The binder covers a surface of a Chryseobacterium DUF1801 domain-containing protein where aromatic side chains and a methionine lie among charged residues. The binder is a nanobody, numbered sequentially along its chain, as is the target. All structures and outcomes described here are computed predictions, not measurements.

Target sequence: MEQYNPFVDEYIEKSQEFAQPILAHIREVVHEVCPEIEEAIKWKFPTFMYKGKILCSMVSFKAYCSMGFWLHDDMKTIKNLETDVEKTNMFSLGKITKLEDLPSKPLLKKIILEAVELTEMGVKLKKASPSKVEIEVPDYFQKV

Starting nanobody: EVQLVESGGGLVQAGGSLRLSCVASGIISSDDMLAWYRQPPGNERDWVATIMDDYTKYADSVKGRFTVSRDNAKNTLYLQMNSLEPEDTATYYCWDFLNEIWGQGTLVTVSS

Folding the sequences together gives this model.
């Protein structure tokens, strides 16, 4: 995986005009917080990978953008947001139509950093002693 | 041109169970991101559950009670709803994230 994936460049360029600065901003902040981040395309969406794990994704639809975190259910910073994210949106940060709809840059960095820290905890637990009863799949993502 | 058609809604007593189906006119693959949403009377449409690849994700209000699944051979998405509560009363919609297509909805009414 590459740190800067040309298919993510293409995804941003093909998105709606309102979305381009939003997606570019998210990408910039993710790389600022996590210089080791790698970019992939999963489910046809830009997905940010850290140490072989999915950290977060960004998405552009016809009318709005959003950003989702793999470990959402374990993240305290997301649960403190004032938006109706838990009620109305599978993607953690809700519907974003302009830069002002995103958390402030300092708050967005804090959110991304929490995701990084939780991902590192999951990696360490796997290496030390994987429990057959306590598999380290996030609670809200389950195999079918 | 993909179309989604929900079915299986109806009237059920609190504590009961219901299974919803969503049939797609096109091919559903394992990497399609598909979801169930619901719209309670007089309210906005709320996310319920998502399935993508082998993974599922649920809204907190339905965890442990609802199960999303799919059968790719039948191009069908399912929502198994157990331990239903009056608050689950809503029109239920399936959603295809890639194509940004809604179904027409199926009404579920849970009486006490």
């Amino acid at each position: 995986m590459e740190q800067y994936n040309p298919f993510v460049d293409e995804y941003i360029e093909k998105s709606q005009e309102f979305a381009q600065p939003i997606l570019a901003h998210i990408r910039e902040v993710v790389h600022e917080v996590c210089p080791e981040i790698e970019e992939a395309i999963k489910w046809k969406f830009p997905t940010f990978m850290y140490k072989g794990k999915i950290l977060c994704s960004m998405v552009s639809f016809k009318a709005y953008c959003s950003m989702g975190f793999w470990l959402h259910d374990d993240m305290k910073t997301i649960k403190n947001l004032e938006t109706d994210v838990e009620k109305t949106n599978m993607f953690s940060l809700g519907k974003i139509t302009k830069l002002e709809d995103l958390p402030s840059k300092p708050l967005l960095k804090k959110i991304i950093l929490e995701a990084v820290e939780l991902t590192e905890m999951g990696v360490k637990l796997k290496k030390a002693s994987p429990s057959k009863v306590e598999i380290e799949v996030p609670d809200y993502f389950q195999k079918v | 041109e993909v179309q989604l058609v929900e079915s299986g809604g109806g009237l059920v007593q609190a504590g009961g169970s219901l299974r919803l189906s969503c049939v797609a006119s096109g091919i559903i693959s394992s990497d399609d991101m598909l979801a169930w949403y619901r719209q309670p009377p007089g309210n906005e449409r709320d996310w319920v559950a998502t399935i993508m690849d082998d993974y599922t994700k649920y809204a907190d209000s339905v965890k442990g009670r609802f199960t999303v699944s799919r059968d790719n051979a039948k191009n069908t998405l399912y929502l198994q709803m157990n331990s239903l509560e009056p608050e689950d009363t809503a029109t239920y919609y399936c959603w295809d994230f890639l194509n940004e297509i809604w179904g027409q909805g199926t009404l579920v009414t849970v009486s006490s």

The starting design is the first baseline. Its CDR2 meets target W43, W70, M90 and the C-terminal tail (Y140 to V144), while CDR3 meets target K44, F61, K62 and F91. Each variant is built on the current baseline and compared with it.

With D31N and D53N in place, the binder is predicted to fall far short of the baseline. Binder D31 only grazes target W43 and K44, whereas D53 hydrogen-bonds to W43 and rests against it. Neutralizing D53 may be the costlier replacement, but the variant cannot be placed reliably.

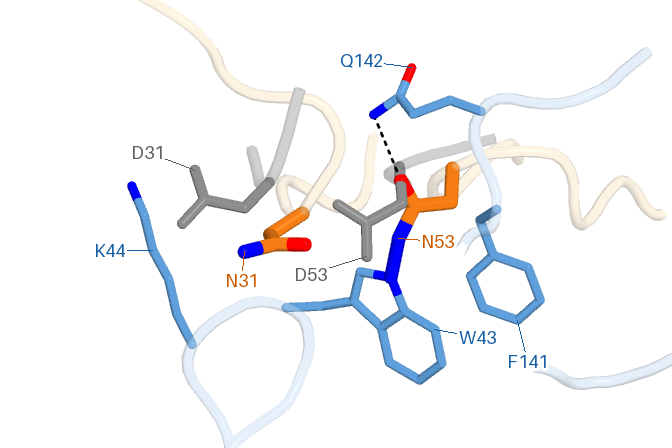
D31N and D53N near target W43 and K44, with old side chains gray, new ones orange and target residues blue. The close-ups each come from a single predicted structure, whose polar contacts are dashed; the text counts only contacts that most of the models share.

For the K57R and L98S variant, predicted binding is stronger, and both replacements are kept. As the binder shifts, position 57 leaves target Y140 and F141 to contact H72, form a salt bridge with D73 and hydrogen-bond to the M90 backbone. Binder S98 still touches target K44 and adds a hydrogen bond to the W43 backbone. Either set of polar contacts could contribute.

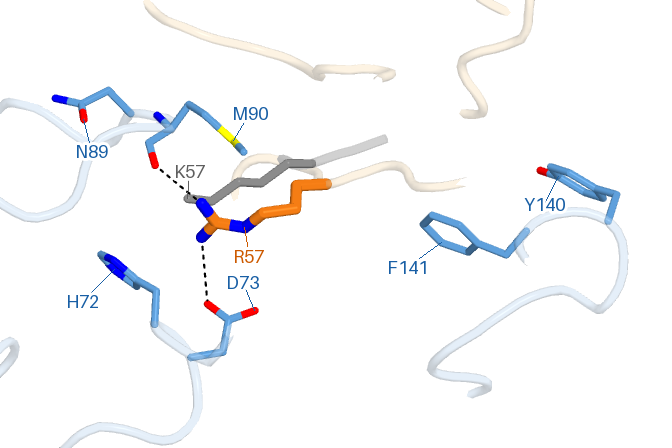
K57R among target H72, D73, M90, Y140 and F141.

After F97M, modelled binding improves, and M97 joins the baseline. This CDR3 position touches target F45, F61 and F91 both before and after. Flexible methionine may fit these rings better, and the accompanying shift brings binder W95 against target F61.

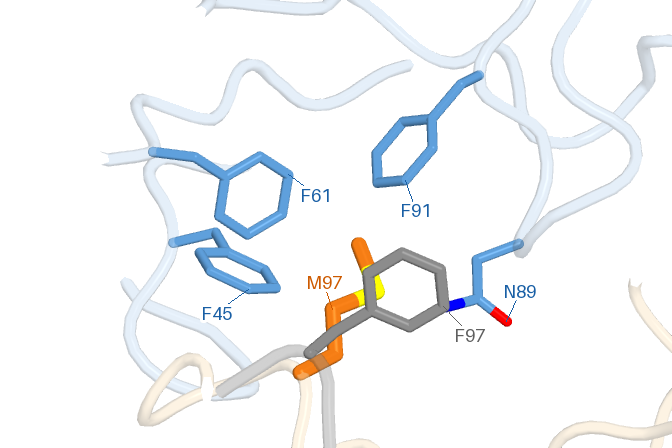
F97M beside target F45, F61 and F91.

With A35Q and T56N, the binder is predicted to underperform the baseline badly. Binder T56 hydrogen-bonds to the target Q142 backbone and touches V144, but N56 holds no lasting contact, and Q35 merely brushes target M90. Binder D53 also loses target W43, suggesting that CDR2 is unseated.

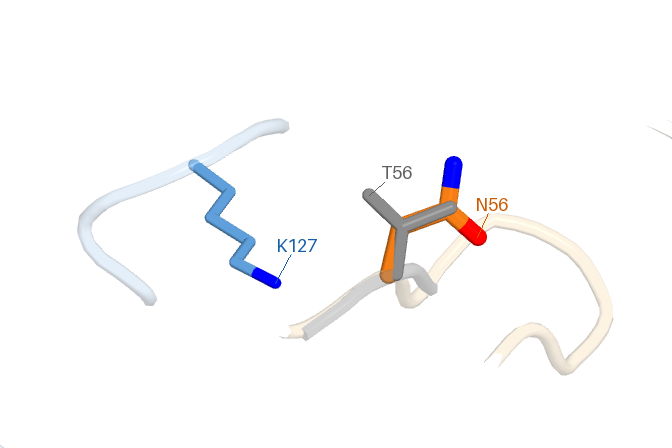
T56N near target K127, with the old binder superposed on the new pose.

The M33Y and S98Q variant has far weaker computed binding. Binder position 33 keeps target F45 but trades W43 for M90, while Q98 keeps target K44 but lacks serine's hydrogen bond to the W43 backbone. Both larger side chains thus give up W43, a plausible cause.

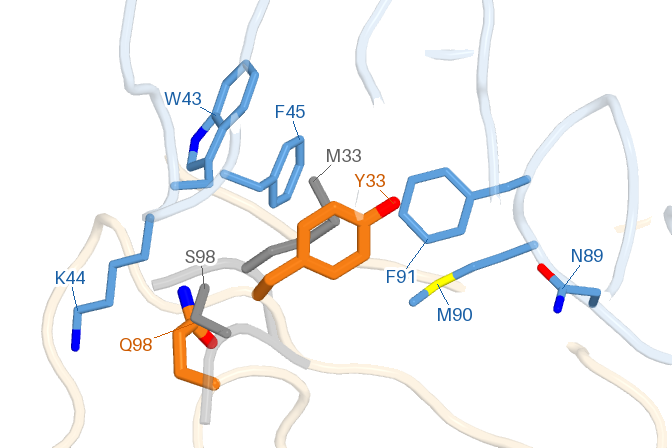
M33Y and S98Q near target W43, K44, F45 and M90.

After M33I and R57N, predicted binding deteriorates sharply, leaving no dependable pose. In the baseline, M33 lies against target W43 and F45, and R57 pairs with target D73. Branched isoleucine may fit the rings poorly, and short, neutral asparagine cannot form a salt bridge.

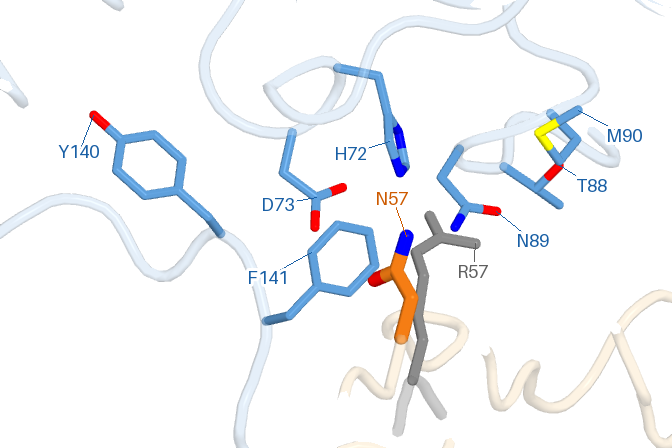
R57N near target H72, D73, Y140 and F141.

With M52E alone, the binder is expected to trail the baseline by a wide margin, and its placement becomes uncertain. Binder M52 sits among target W43, W70 and F141, where burying a carboxylate is probably costly.

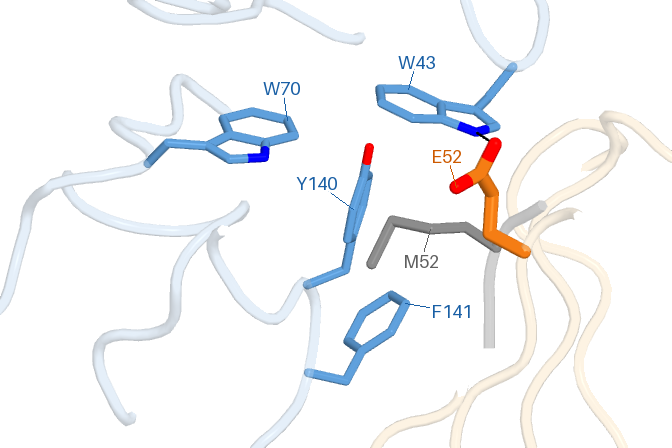
M52E among target W43, W70 and F141.

For Y55F with W95F, computed binding is stronger, and this variant becomes the baseline. Without its hydroxyl, binder position 55 keeps target W70 and F141 and exchanges K143 for the nonpolar V137. The smaller ring at binder position 95 still meets target F61. Better hydrophobic fit at either site could explain the gain.

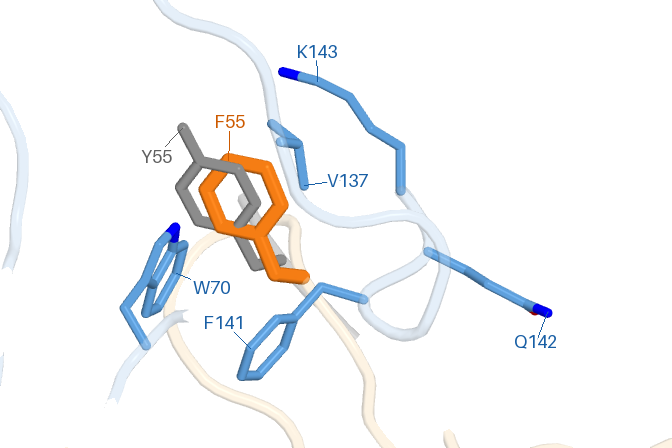
Y55F beside target W70, V137, F141 and K143.

After M33V and T50A, modelled binding drops steeply, and no reliable pose emerges. Both replacements shorten side chains, which may leave gaps where binder M33 meets target W43 and F45 and binder T50 meets target M90.

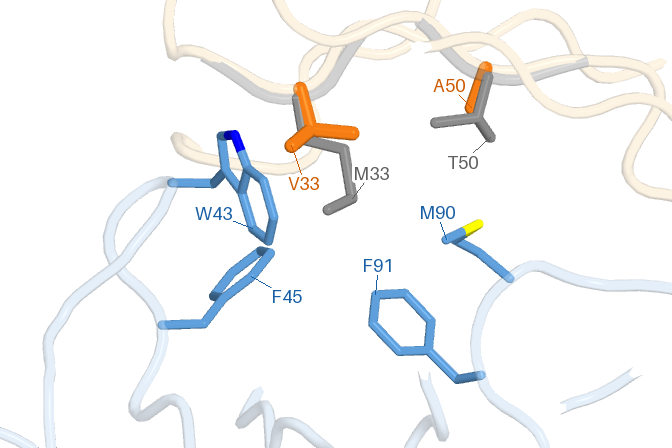
M33V and T50A near target W43, F45 and M90, with the variant superposed on the earlier pose.

With D53E and S98A, the binder is predicted to underperform the baseline. The longer E53 still touches target W43, and A98 still touches target K44, but the hydrogen bonds to the W43 side chain and backbone both disappear. These losses, along with fewer CDR2 contacts on the target's tail, probably account for the decline.

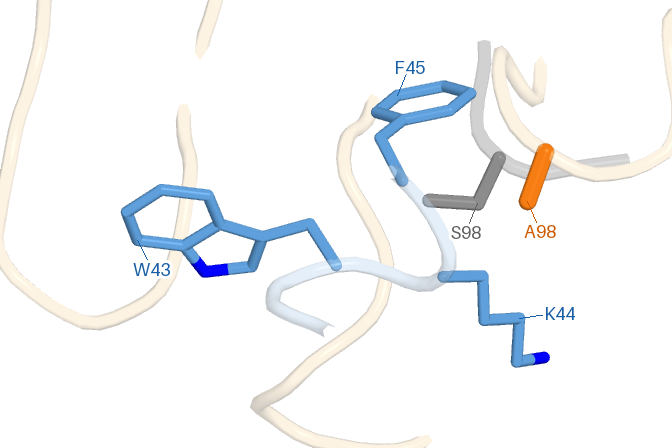
S98A beside target W43, K44 and F45.

The M33Y and R57K variant has weaker predicted binding. Binder Y33 here retains target W43 and F45 and adds M90, so losing W43 cannot be a general explanation for the tyrosine variants. Binder K57 turns to hydrogen-bond with target N89, giving up arginine's salt bridge to D73 and its contacts with H72, Y140 and F141.

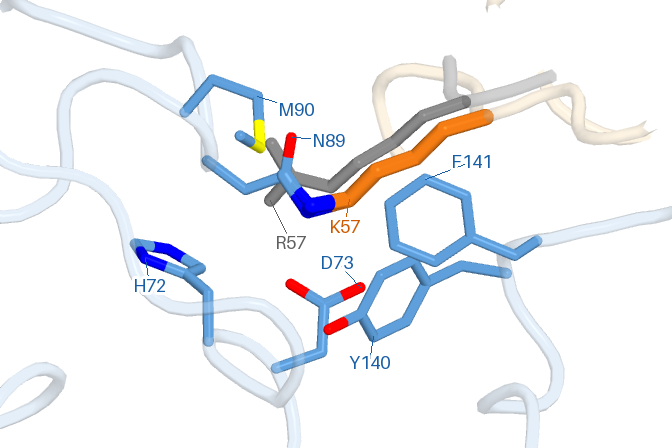
R57K near target H72, D73 and N89.

After M52A and F55L, computed binding improves, and both replacements carry forward. Binder A52 contacts target W43 and W70, and L55 contacts both rings plus L125; neither retains F141. The smaller side chains seem to let CDR2 settle differently: it releases target V144, and binder D54 gains a salt bridge with target K127.

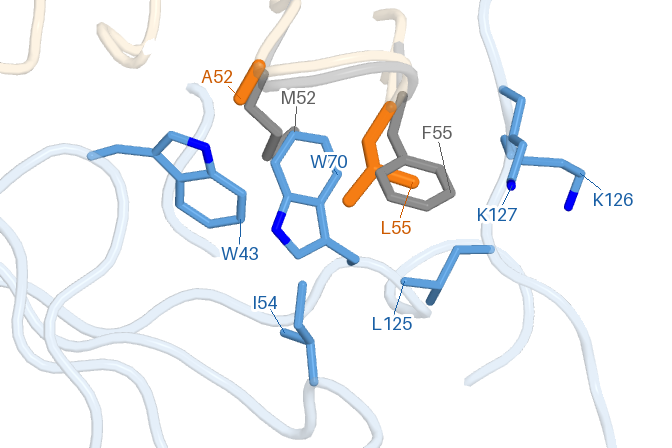
M52A and F55L near target W43, W70, L125 and K127, with the old binder superposed on the new pose.

With R57K and F95W, the binder is expected to fall well behind the baseline. Binder K57 keeps the salt bridge to target D73 but lacks arginine's W70 contact and hydrogen bonds to H72 and the M90 backbone. Binder W95 still meets target F61, while CDR2 loses target L125 and K127. Either replacement could drive this rearrangement.

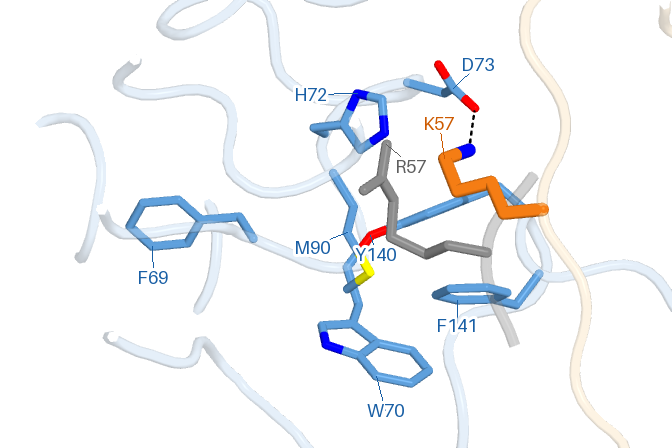
R57K among target W70, H72, D73 and M90.

For the L55I variant, modelled binding is weaker. Leucine reaches target W43, W70 and L125, whereas isoleucine reaches only W70, and binder D54 loses target K127. Because the two side chains are isomers, shape probably matters beyond hydrophobicity.

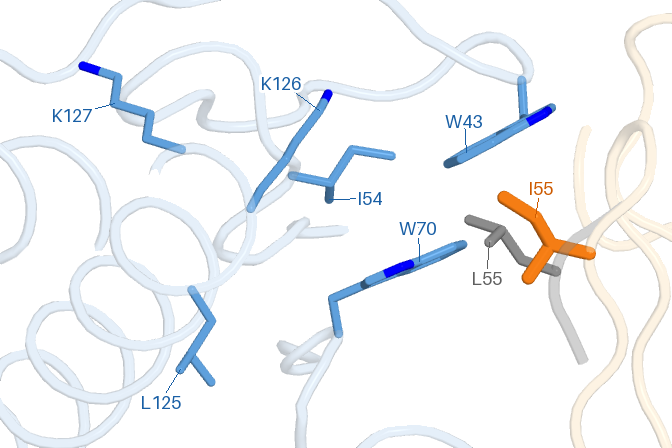
L55I beside target W43, W70 and L125.

After R57L, predicted binding declines. Leucine still lies against target W70 and H72 but cannot supply the salt bridge to D73 or the hydrogen bonds to H72 and the M90 backbone. This single replacement suggests that arginine's polar head contributes beyond packing.

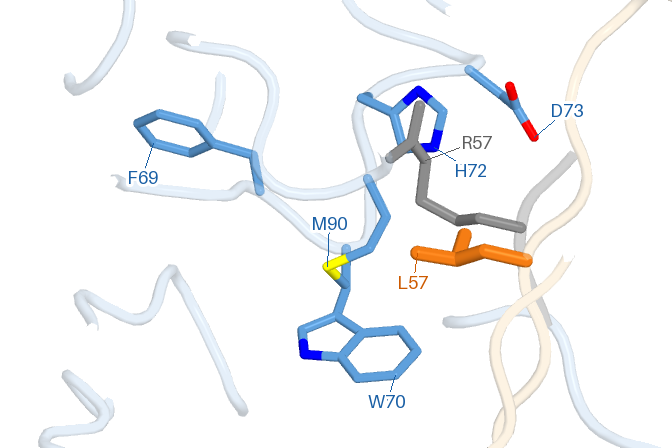
R57L near target W70, H72, D73 and M90.

With I51R, the binder is predicted to trail the baseline. Binder I51 only skims target A128, and arginine finds no stable partner, so direct contacts explain little. The effect may be indirect, since binder M33 and R57 both lose target W70 as the pose moves.

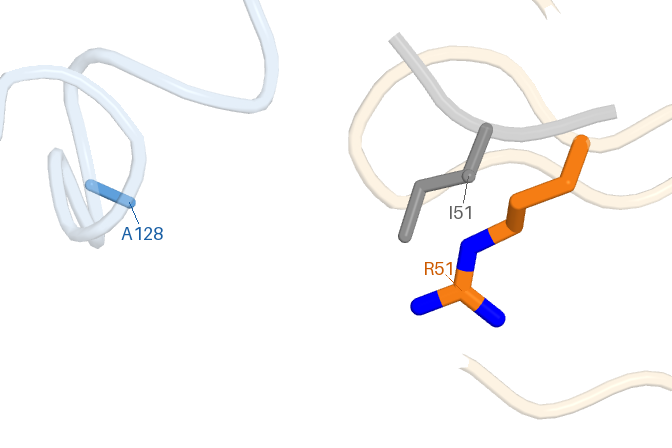
I51R near target A128.

The L55V and E100R variant has far weaker computed binding and no trustworthy pose. Valine may be too short to span target W43, W70 and L125. Binder E100 contacts target F61 and K62 and hydrogen-bonds to the K62 backbone, so arginine could disrupt that bond and repel the lysine.

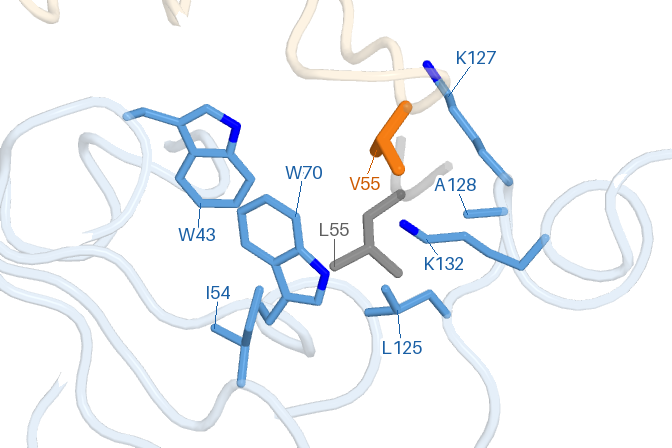
L55V among target W43, W70 and L125.

After A52Y and D53S, modelled binding deteriorates greatly. Binder Y52 still touches target W43 and W70, while S53 keeps a hydrogen bond to W43 but no longer packs against it. Tyrosine's bulk may displace the loop, as binder D54 loses its salt bridge to target K127, though serine's share is unresolved.

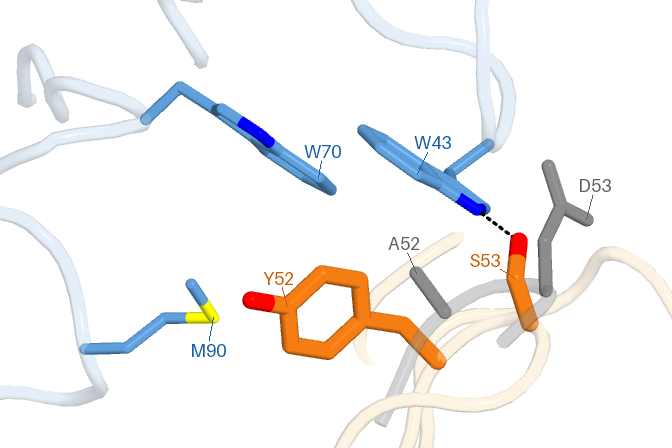
A52Y and D53S beside target W43, W70 and M90.

The best design overall carries M52A, Y55L, K57R, W95F, F97M and L98S. It is predicted to bind far better than the starting nanobody, with a confidently modelled interface.

Final nanobody: EVQLVESGGGLVQAGGSLRLSCVASGIISSDDMLAWYRQPPGNERDWVATIADDLTRYADSVKGRFTVSRDNAKNTLYLQMNSLEPEDTATYYCFDMSNEIWGQGTLVTVSS

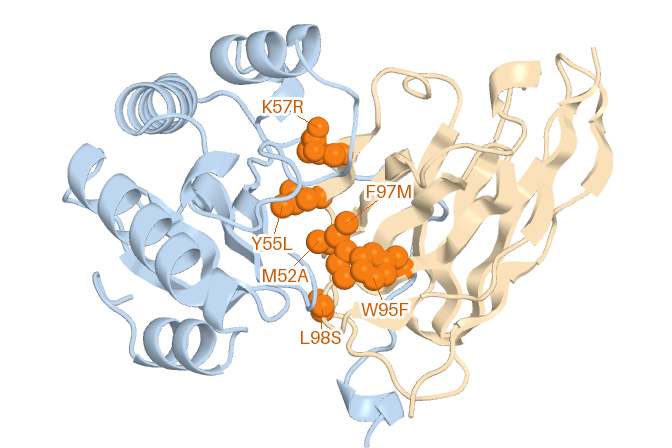
The final complex, with the target pale blue, the binder pale orange and side chains that differ from the start as orange spheres.

The predictions favor a binder whose CDR2 fits closely around target W43 and W70, with a small nonpolar residue at 52 paired with leucine at 55, supported by M33 from CDR1. Around this core they favor specific polar partners: binder R57 for target H72, D73 and the M90 backbone, binder D53 and S98 for target W43, and binder D54 for target K127. In CDR3, flexible M97 suits target F45 and F91, while F95 and E100 cover target F61. Single replacements support the choices at binder positions 55, 57 and 97 most directly; most other preferences rest on pairs.

The predictions disfavor glutamate at binder position 52, isoleucine at 55, leucine at 57 and arginine at 51. Less directly, they argue against a bulky ring at 52, lysine at 57, a positive charge at 100, and the replacements tried at M33, D53 and T56.